# Exploring a minibinder's interface with a protein tyrosine phosphatase

The target is a protein tyrosine phosphatase.

Target sequence: MNLHPFDTLDLPEGGQILFTPCPGSKTADLVSSVAQLKSAGANAIVTLMPTPELQSNHAASLPDICQQYDLAWFHFPIEDDAAPAEQFAAAWTAHAATVLQILADGGTIAVHCKGGSGRTGLMVAMLLIHRGVPLINVIEQIQEIRPKSLQIPAHLAFISAAAARV

Starting minibinder: NIDEEFDELEEEIKELAKKIKNTSPKFTKKARIIMMLVRAVRAARDSGELTEEEALAWYRYLKEEVRDLRRRVRREARRRRRQ

The predicted pose of the binder on its target:
Amino acid sequence: MNLHPFDTLDLPEGGQILFTPCPGSKTADLVSSVAQLKSAGANAIVTLMPTPELQSNHAASLPDICQQYDLAWFHFPIEDDAAPAEQFAAAWTAHAATVLQILADGGTIAVHCKGGSGRTGLMVAMLLIHRGVPLINVIEQIQEIRPKSLQIPAHLAFISAAAARV
Amino acid sequence: NIDEEFDELEEEIKELAKKIKNTSPKFTKKARIIMMLVRAVRAARDSGELTEEEALAWYRYLKEEVRDLRRRVRREARRRRRQ
């Protein structure tokens, strides 16, 4: 049996966030990966890989597969090893409230980049910050799930600035 | 000036981390995270991503987190000596 891996962060008032690598990038293929995230309770998949990176990783059909499984798909592009920029800011303005509402309703979202730690940890930190979690606790919770998350200075600077403004 | 205040805070964290080293891993992880944030806030201020006012607000918050951690470490050390 080929399983797509993920790790779960449970939220105190209900809801879950799944940290996961790019669907199809491990032993499970793309369709099986999405099906497994759905079976784990995901209501939405949040993709942080820019479109060219999705294409290079054979995951460009991810939005169509999400639709087939009745999963919402949200795209918040972040370039690998970089702080979020204009595409992320636009996506945040357009969609962050909807993603936060899914969590507030007790739902489950799966968040992924290529490896499931770097950019994924950054996005999860942004969601927790906007749920009012103090930044030190945000970092502690995320690094308990993924120790490699939130290690890049540019990412830490970004979430420090975001937390100062909420 | 705020750079001198951050320099002193980093030194305080380093000294506290030395005292923690032989007491509890949970305190060591907390000290490391606080240091990572201090350095990240300084870098964000230097790049202009944070204003001076925002950086000072972060300094005050992080300074209090260090004071709280030091109190916890001292309580743990006293508890172990009684046992």

Every structure and outcome here comes from computer prediction, not from an experiment.

## The faces of helices 2 and 3

Are R32Q, I33L, L37Q and A40T tolerated together? In the binder's helix 2, R32 hydrogen-bonds to target Q143, I33 rests on target I139 and E140, L37 on L135, I136 and I139, and A40 on L156. No, predicted affinity falls sharply, with no reliable pose. Putting polar glutamine against a hydrophobic patch is one plausible cause. The starting design remains the template.

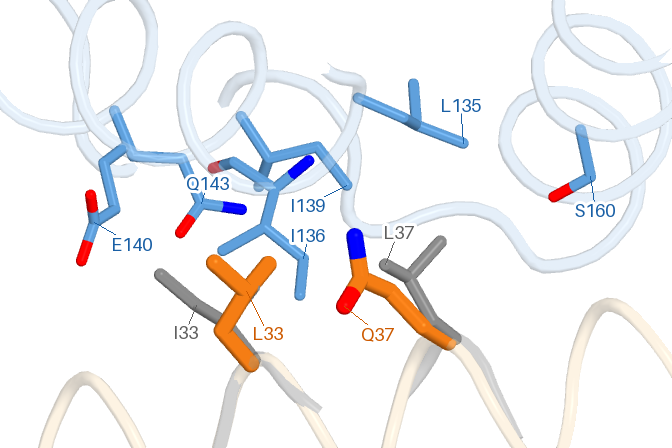
L37Q and I33L, overlaid on the template's pose near target L135, I136, I139 and E140, with old side chains gray, new ones orange and target residues blue. Dashes in these pictures mark polar contacts in a single prediction; the text goes by what most predictions agree on, which may be fewer bonds.

Is the combination K29R, A40E, E54D and E65R harmful or helpful? Binder K29 and E54 form salt bridges with target E144 and R165, while A40 touches target L156 and E65 touches I136. Very harmful, the prediction says, and the binder finds no convincing placement. Burying a charge against target L156 could be costly, though any of the mutations may contribute.

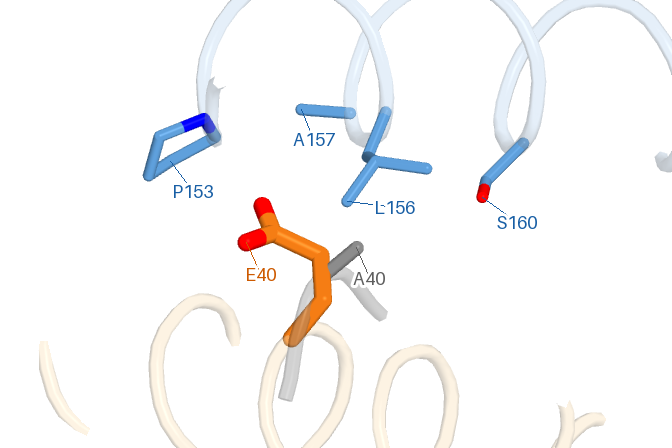
A40E beside target P153, L156, A157 and S160.

So if I introduce K26P, E49V and W58K, does binding go down? Binder K26 has no lasting contact, and E49, in a loop, touches target A161 and makes a backbone hydrogen bond to R165. W58, in helix 3, covers target L135, S160, A163 and A164 and hydrogen-bonds to the S160 backbone. Yes, predicted binding drops steeply. P26 and V49 make no stable contact, and K58 reaches only target S160. Binder Y61 gains contacts, but K30 and R32 lose their polar links, suggesting a shifted interface.

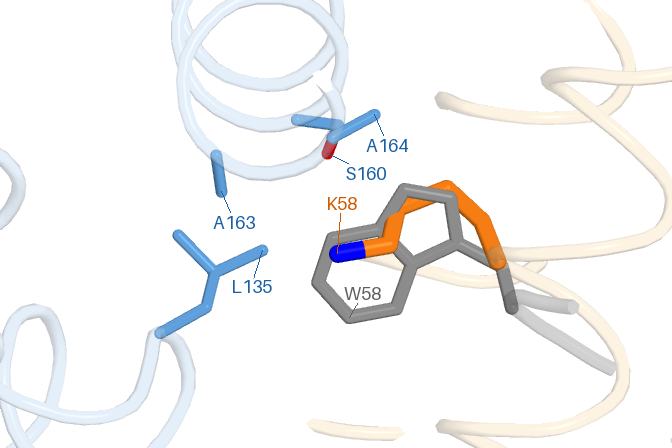
W58K with target L135, S160, A163 and A164.

Is the variant with W58K alone, replacing that same tryptophan, a stronger binder? No, it is predicted to be much weaker. The lysine touches only target A164. In this template, a thin, charged chain apparently cannot make up for the ring's broad coverage.

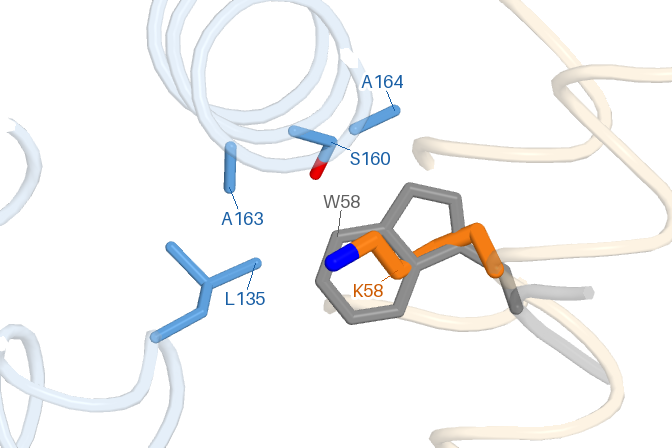
The single mutation W58K near target L135, S160, A163 and A164.

Do R32Y, L37V, E54D and Y61F weaken binding? The original residues meet target Q143, the L135/I136/I139 patch, R165 and I136, respectively. Yes, severely in the model. Y32 only grazes target Q151, V37 keeps just L135, D54 touches A164 without a salt bridge, and F61 hardly reaches I136. The shorter side chains at 37 and 54 may fall short of their partners.

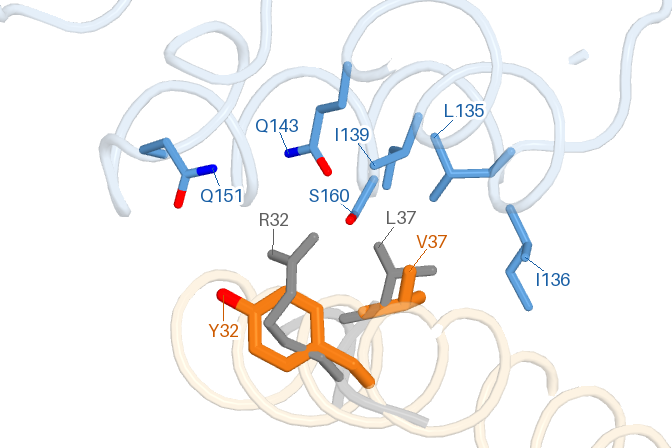
L37V and R32Y with target L135, I136, I139, Q143 and Q151.

## The loop and the flanking helices

What does E49V alone do to complex formation? The binder's glutamate lies against target A161, with a backbone hydrogen bond to R165. Complex formation is predicted to be favored, and this variant becomes the template. Valine keeps the hydrogen bond, while binder W58 loses touch with target A164. The contacts don't explain the gain, though an uncharged residue may suit this alanine-rich surface.

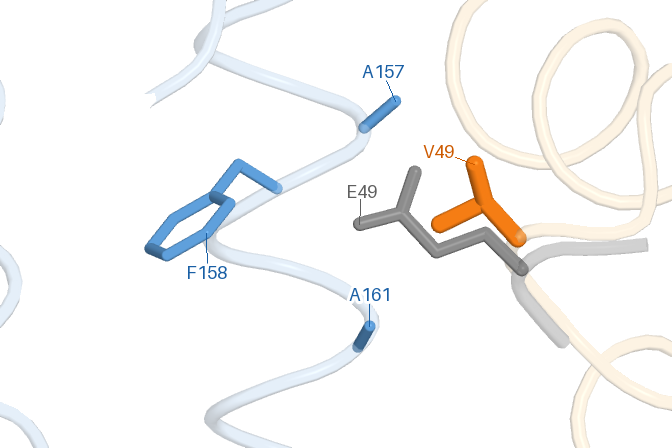
E49V near target A157, F158 and A161.

Are K30L, V49M and Y61L tolerated? Binder K30 lies on target I136 and forms a salt bridge with E140, V49 has its backbone bond to R165, and Y61 touches I136. Yes, predicted affinity is about unchanged, so the template stays. M49 adds packing on target A157 and A161, perhaps offsetting the faint contacts of L30 and the disengagement of L61.

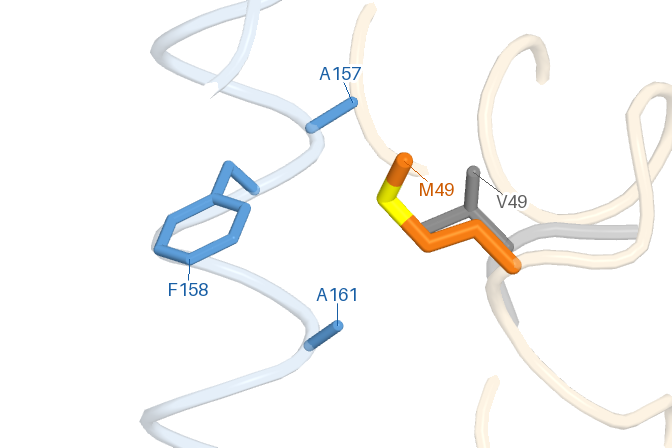
V49M near target A157, F158 and A161.

Are R32Q, I33W and E54D harmful or helpful? Binder R32 now just brushes target Q143, I33 sits on I139 and E140, and E54 touches A164 and pairs with R165. Strongly harmful, by prediction, with no dependable complex. Tryptophan may be too bulky for position 33, but it is not tested alone.

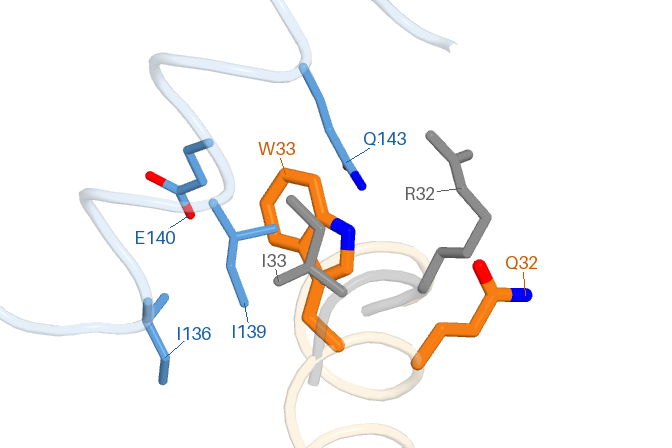
I33W and R32Q with target I136, I139, E140 and Q143.

If I introduce A44G, A57G and W58K, does binding go down? Binder A44 touches target A157, A57 has no steady partner, and W58 covers L135, S160 and A163 while bonding to the S160 backbone. No, predicted binding goes up, and all three mutations enter the template. G44 hardly touches target A157, G57 stays clear, and K58 meets A164. Binder Y61 gains packing and a backbone hydrogen bond at target L135, although K30 loses its salt bridge. W58K was costly earlier, so context matters: the glycines, with V49 present, may let the helices settle differently.

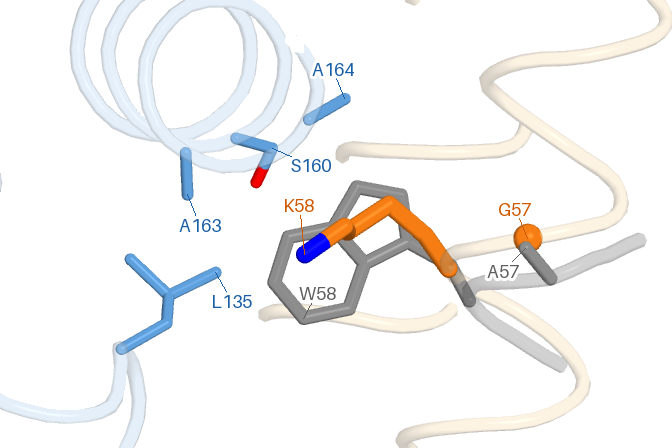
W58K and A57G near target L135, S160, A163 and A164.

## Around target I136 and E140

Is the variant with L16Y, K29N, K30R and E65G a stronger binder? Binder L16, in helix 1, has no steady target contact, K29 pairs with target E144, and K30 and E65 touch I136. Yes, it is predicted to be stronger and becomes the template. Y16 and N29 sit free of the target, and G65 only skims I136. R30 keeps target I136 and adds a hydrogen bond to N137 and a salt bridge to E140, while binder R32 bonds to Q143 again. That polar network plausibly helps, though no single mutation can be credited.

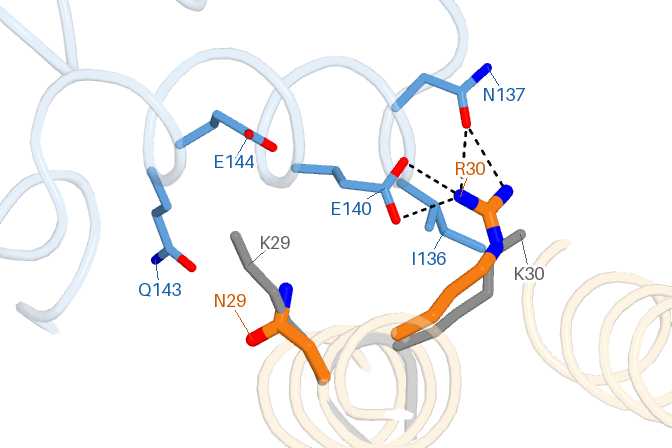
K30R and K29N with target I136, N137, E140, Q143 and E144.

Do I33F, A40I, K58I and Y61W weaken binding? Binder I33 meets target I139 and E140, A40 meets L156, and K58 meets A164. Y61 lies on target L135 and I136 and hydrogen-bonds to their backbone. Yes, predicted binding collapses, leaving no credible pose. The added bulk may crowd the interface, and tryptophan lacks tyrosine's hydroxyl.

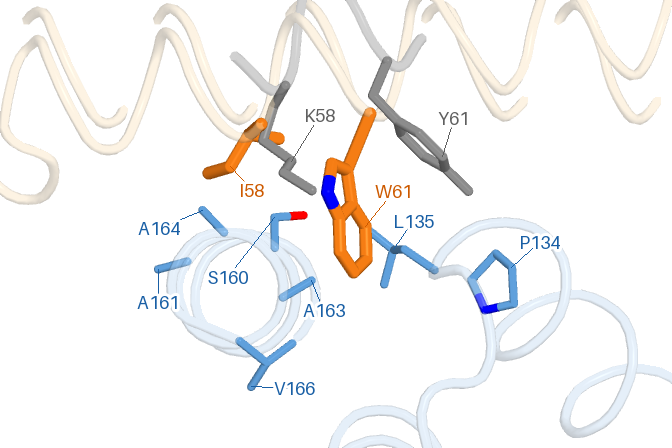
Y61W and K58I near target P134, L135, S160, A163 and A164.

How do R30Q, R32S and M36Q affect complex formation? Binder R30 engages target I136, N137 and E140, R32 bonds to Q143, and M36 rests on Q151 and L156. Complex formation is predicted to be heavily disfavored, and the pose is uncertain. Removing both positive charges and a hydrophobic contact probably costs too much at once.

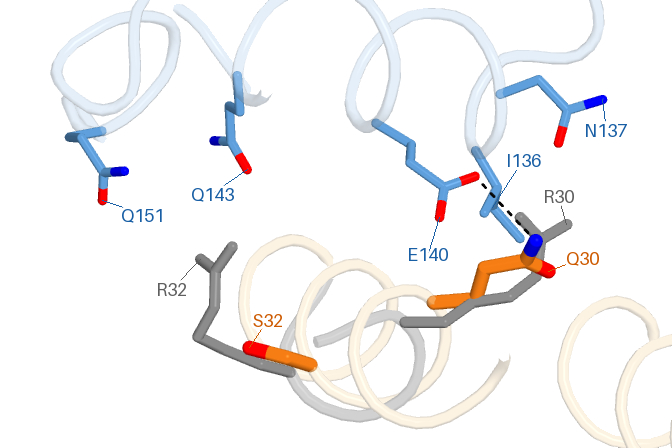
R30Q and R32S with target I136, N137, E140, Q143 and Q151.

Are R30K, I33V, L37Y and K58L tolerated? Binder R30 holds its polar network, I33 and L37 share the patch around target I139, and K58 touches A164. No, much of the predicted affinity is lost. K30 and L58 keep their predecessors' contacts and V33 adds target I136, but Y37 loses I139. Binder M36, V49 and Y61 also shed contacts, so the larger ring may be nudging the binder out of register.

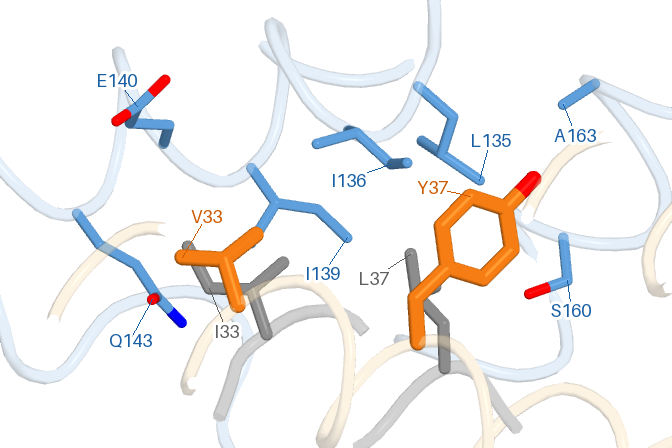
L37Y and I33V with target L135, I136, I139 and E140.

## The target's last helix

Are R32Y, E54N and K58R harmful or helpful? Binder R32 bonds to target Q143, E54 pairs with R165, and both E54 and K58 touch A164. Very harmful, according to the model. R58 keeps target A164, but Y32 and N54 disengage, and binder V49 loses its bond to R165. Neutral asparagine cannot form the salt bridge, which may loosen this end.

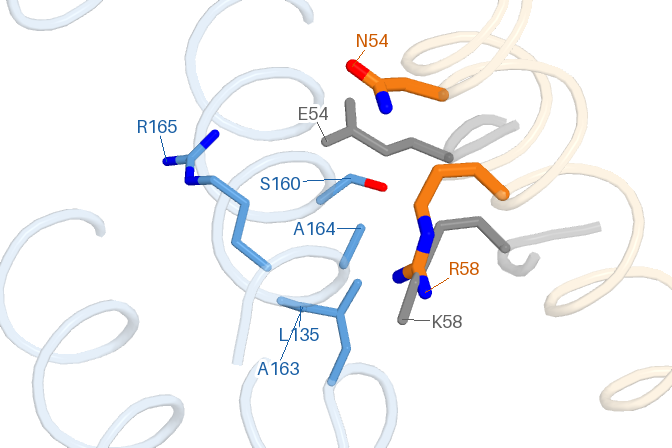
K58R and E54N near target S160, A163, A164 and R165.

If I introduce V49I, K58M and R60E, does binding go down? Binder V49 touches target A157 and bonds to R165, K58 touches A164, and R60 has no regular partner. No, predicted binding holds steady, and the template is kept. I49 reaches target A154 and A157 without the hydrogen bond, M58 covers S160 and A164, and E60 stays clear. The extra packing may simply balance the lost bond.

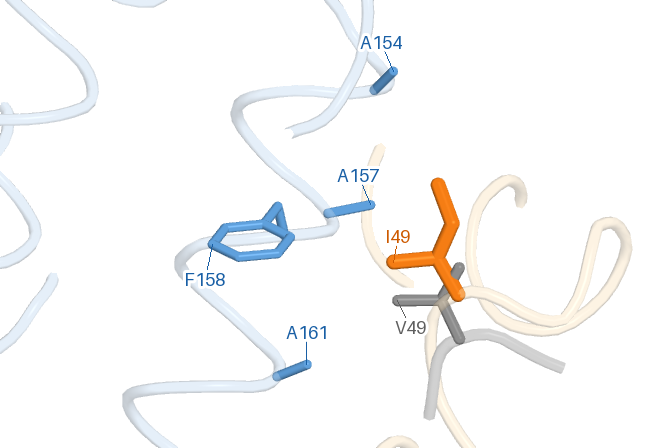
V49I near target A154, A157, F158 and A161.

## The hydrophobic patch and its edges

Is the I34Y variant a stronger binder? Binder I34, in helix 2, leans on target I136. No, it is predicted to be weaker. Tyrosine still touches target I136, but binder L37, Y61 and L62 no longer do, suggesting that the ring displaces its neighbors.

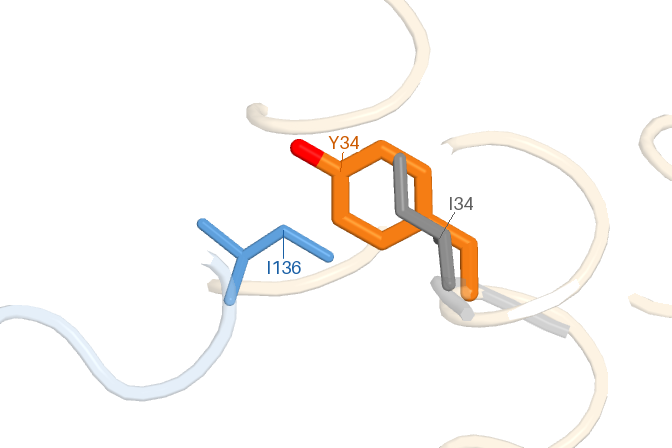
I34Y beside target I136.

Does L37F weaken binding? The binder's leucine nestles against target L135, I136 and I139. Yes, the predicted loss is large, and no trustworthy pose remains. Phenylalanine is also hydrophobic, so shape is the likely issue. Variants carrying glutamine, valine or tyrosine here fare badly too, albeit alongside other mutations.

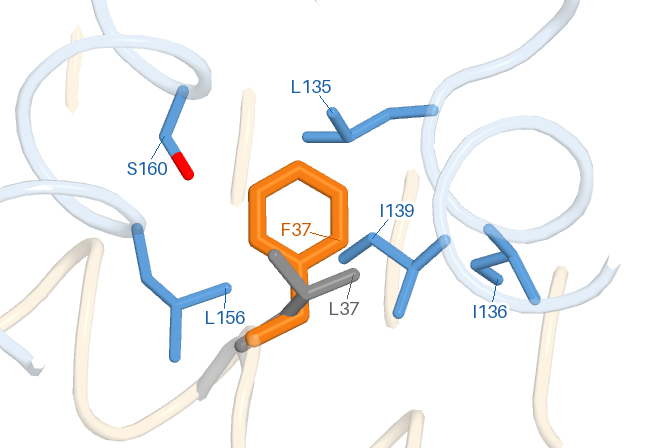
L37F overlaid on the template's pose near target L135, I136, I139, L156 and S160.

What do R30L, M36A, L50R and K58L do to complex formation? Binder R30 engages target I136, N137 and E140, M36 meets Q151 and L156, L50 meets A161, and K58 meets A164. Complex formation is predicted to be strongly disfavored, with no clear docking. Leucine at 30 is tolerated in an earlier combination, so lost packing at 36 or the new charge at 50 may share the blame.

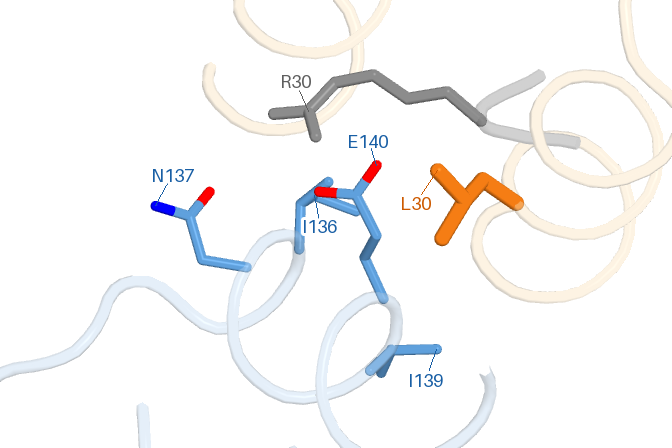
R30L with target I136, N137, I139 and E140.

## What the predictions favor

The best design carries L16Y, K29N, K30R, A44G, E49V, A57G, W58K and E65G. It is predicted to bind far better than the start, with a confidently modelled interface.

Final sequence: NIDEEFDELEEEIKEYAKKIKNTSPKFTNRARIIMMLVRAVRAGRDSGVLTEEEALGKYRYLKEGVRDLRRRVRREARRRRRQ

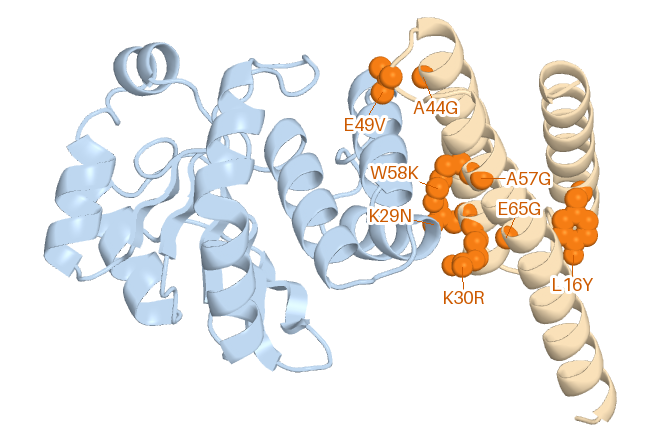
The final complex, with the target pale blue, the binder pale orange and side chains that differ from the start as orange spheres.

The predictions favor medium-sized aliphatic side chains against target L135, I136 and I139: binder I33, I34, L62 and especially L37. Y61 adds packing and hydrogen bonds to the target backbone. Beside target L156, the best design keeps flexible M36 and small A40.

At the edges, it pairs positively charged R30 with target N137 and E140, R32 with Q143, and negatively charged E54 with R165. The alanine-rich stretch of the target accepts valine, isoleucine or methionine at binder position 49, next to L50. Position 58 depends on context: lysine is favored there only in the company of V49, G44 and G57.

The clearest things to avoid are aromatic rings at binder positions 34 and 37. Replacing R32, enlarging A40 or shortening E54 also looks risky, though that evidence comes only from combined mutations.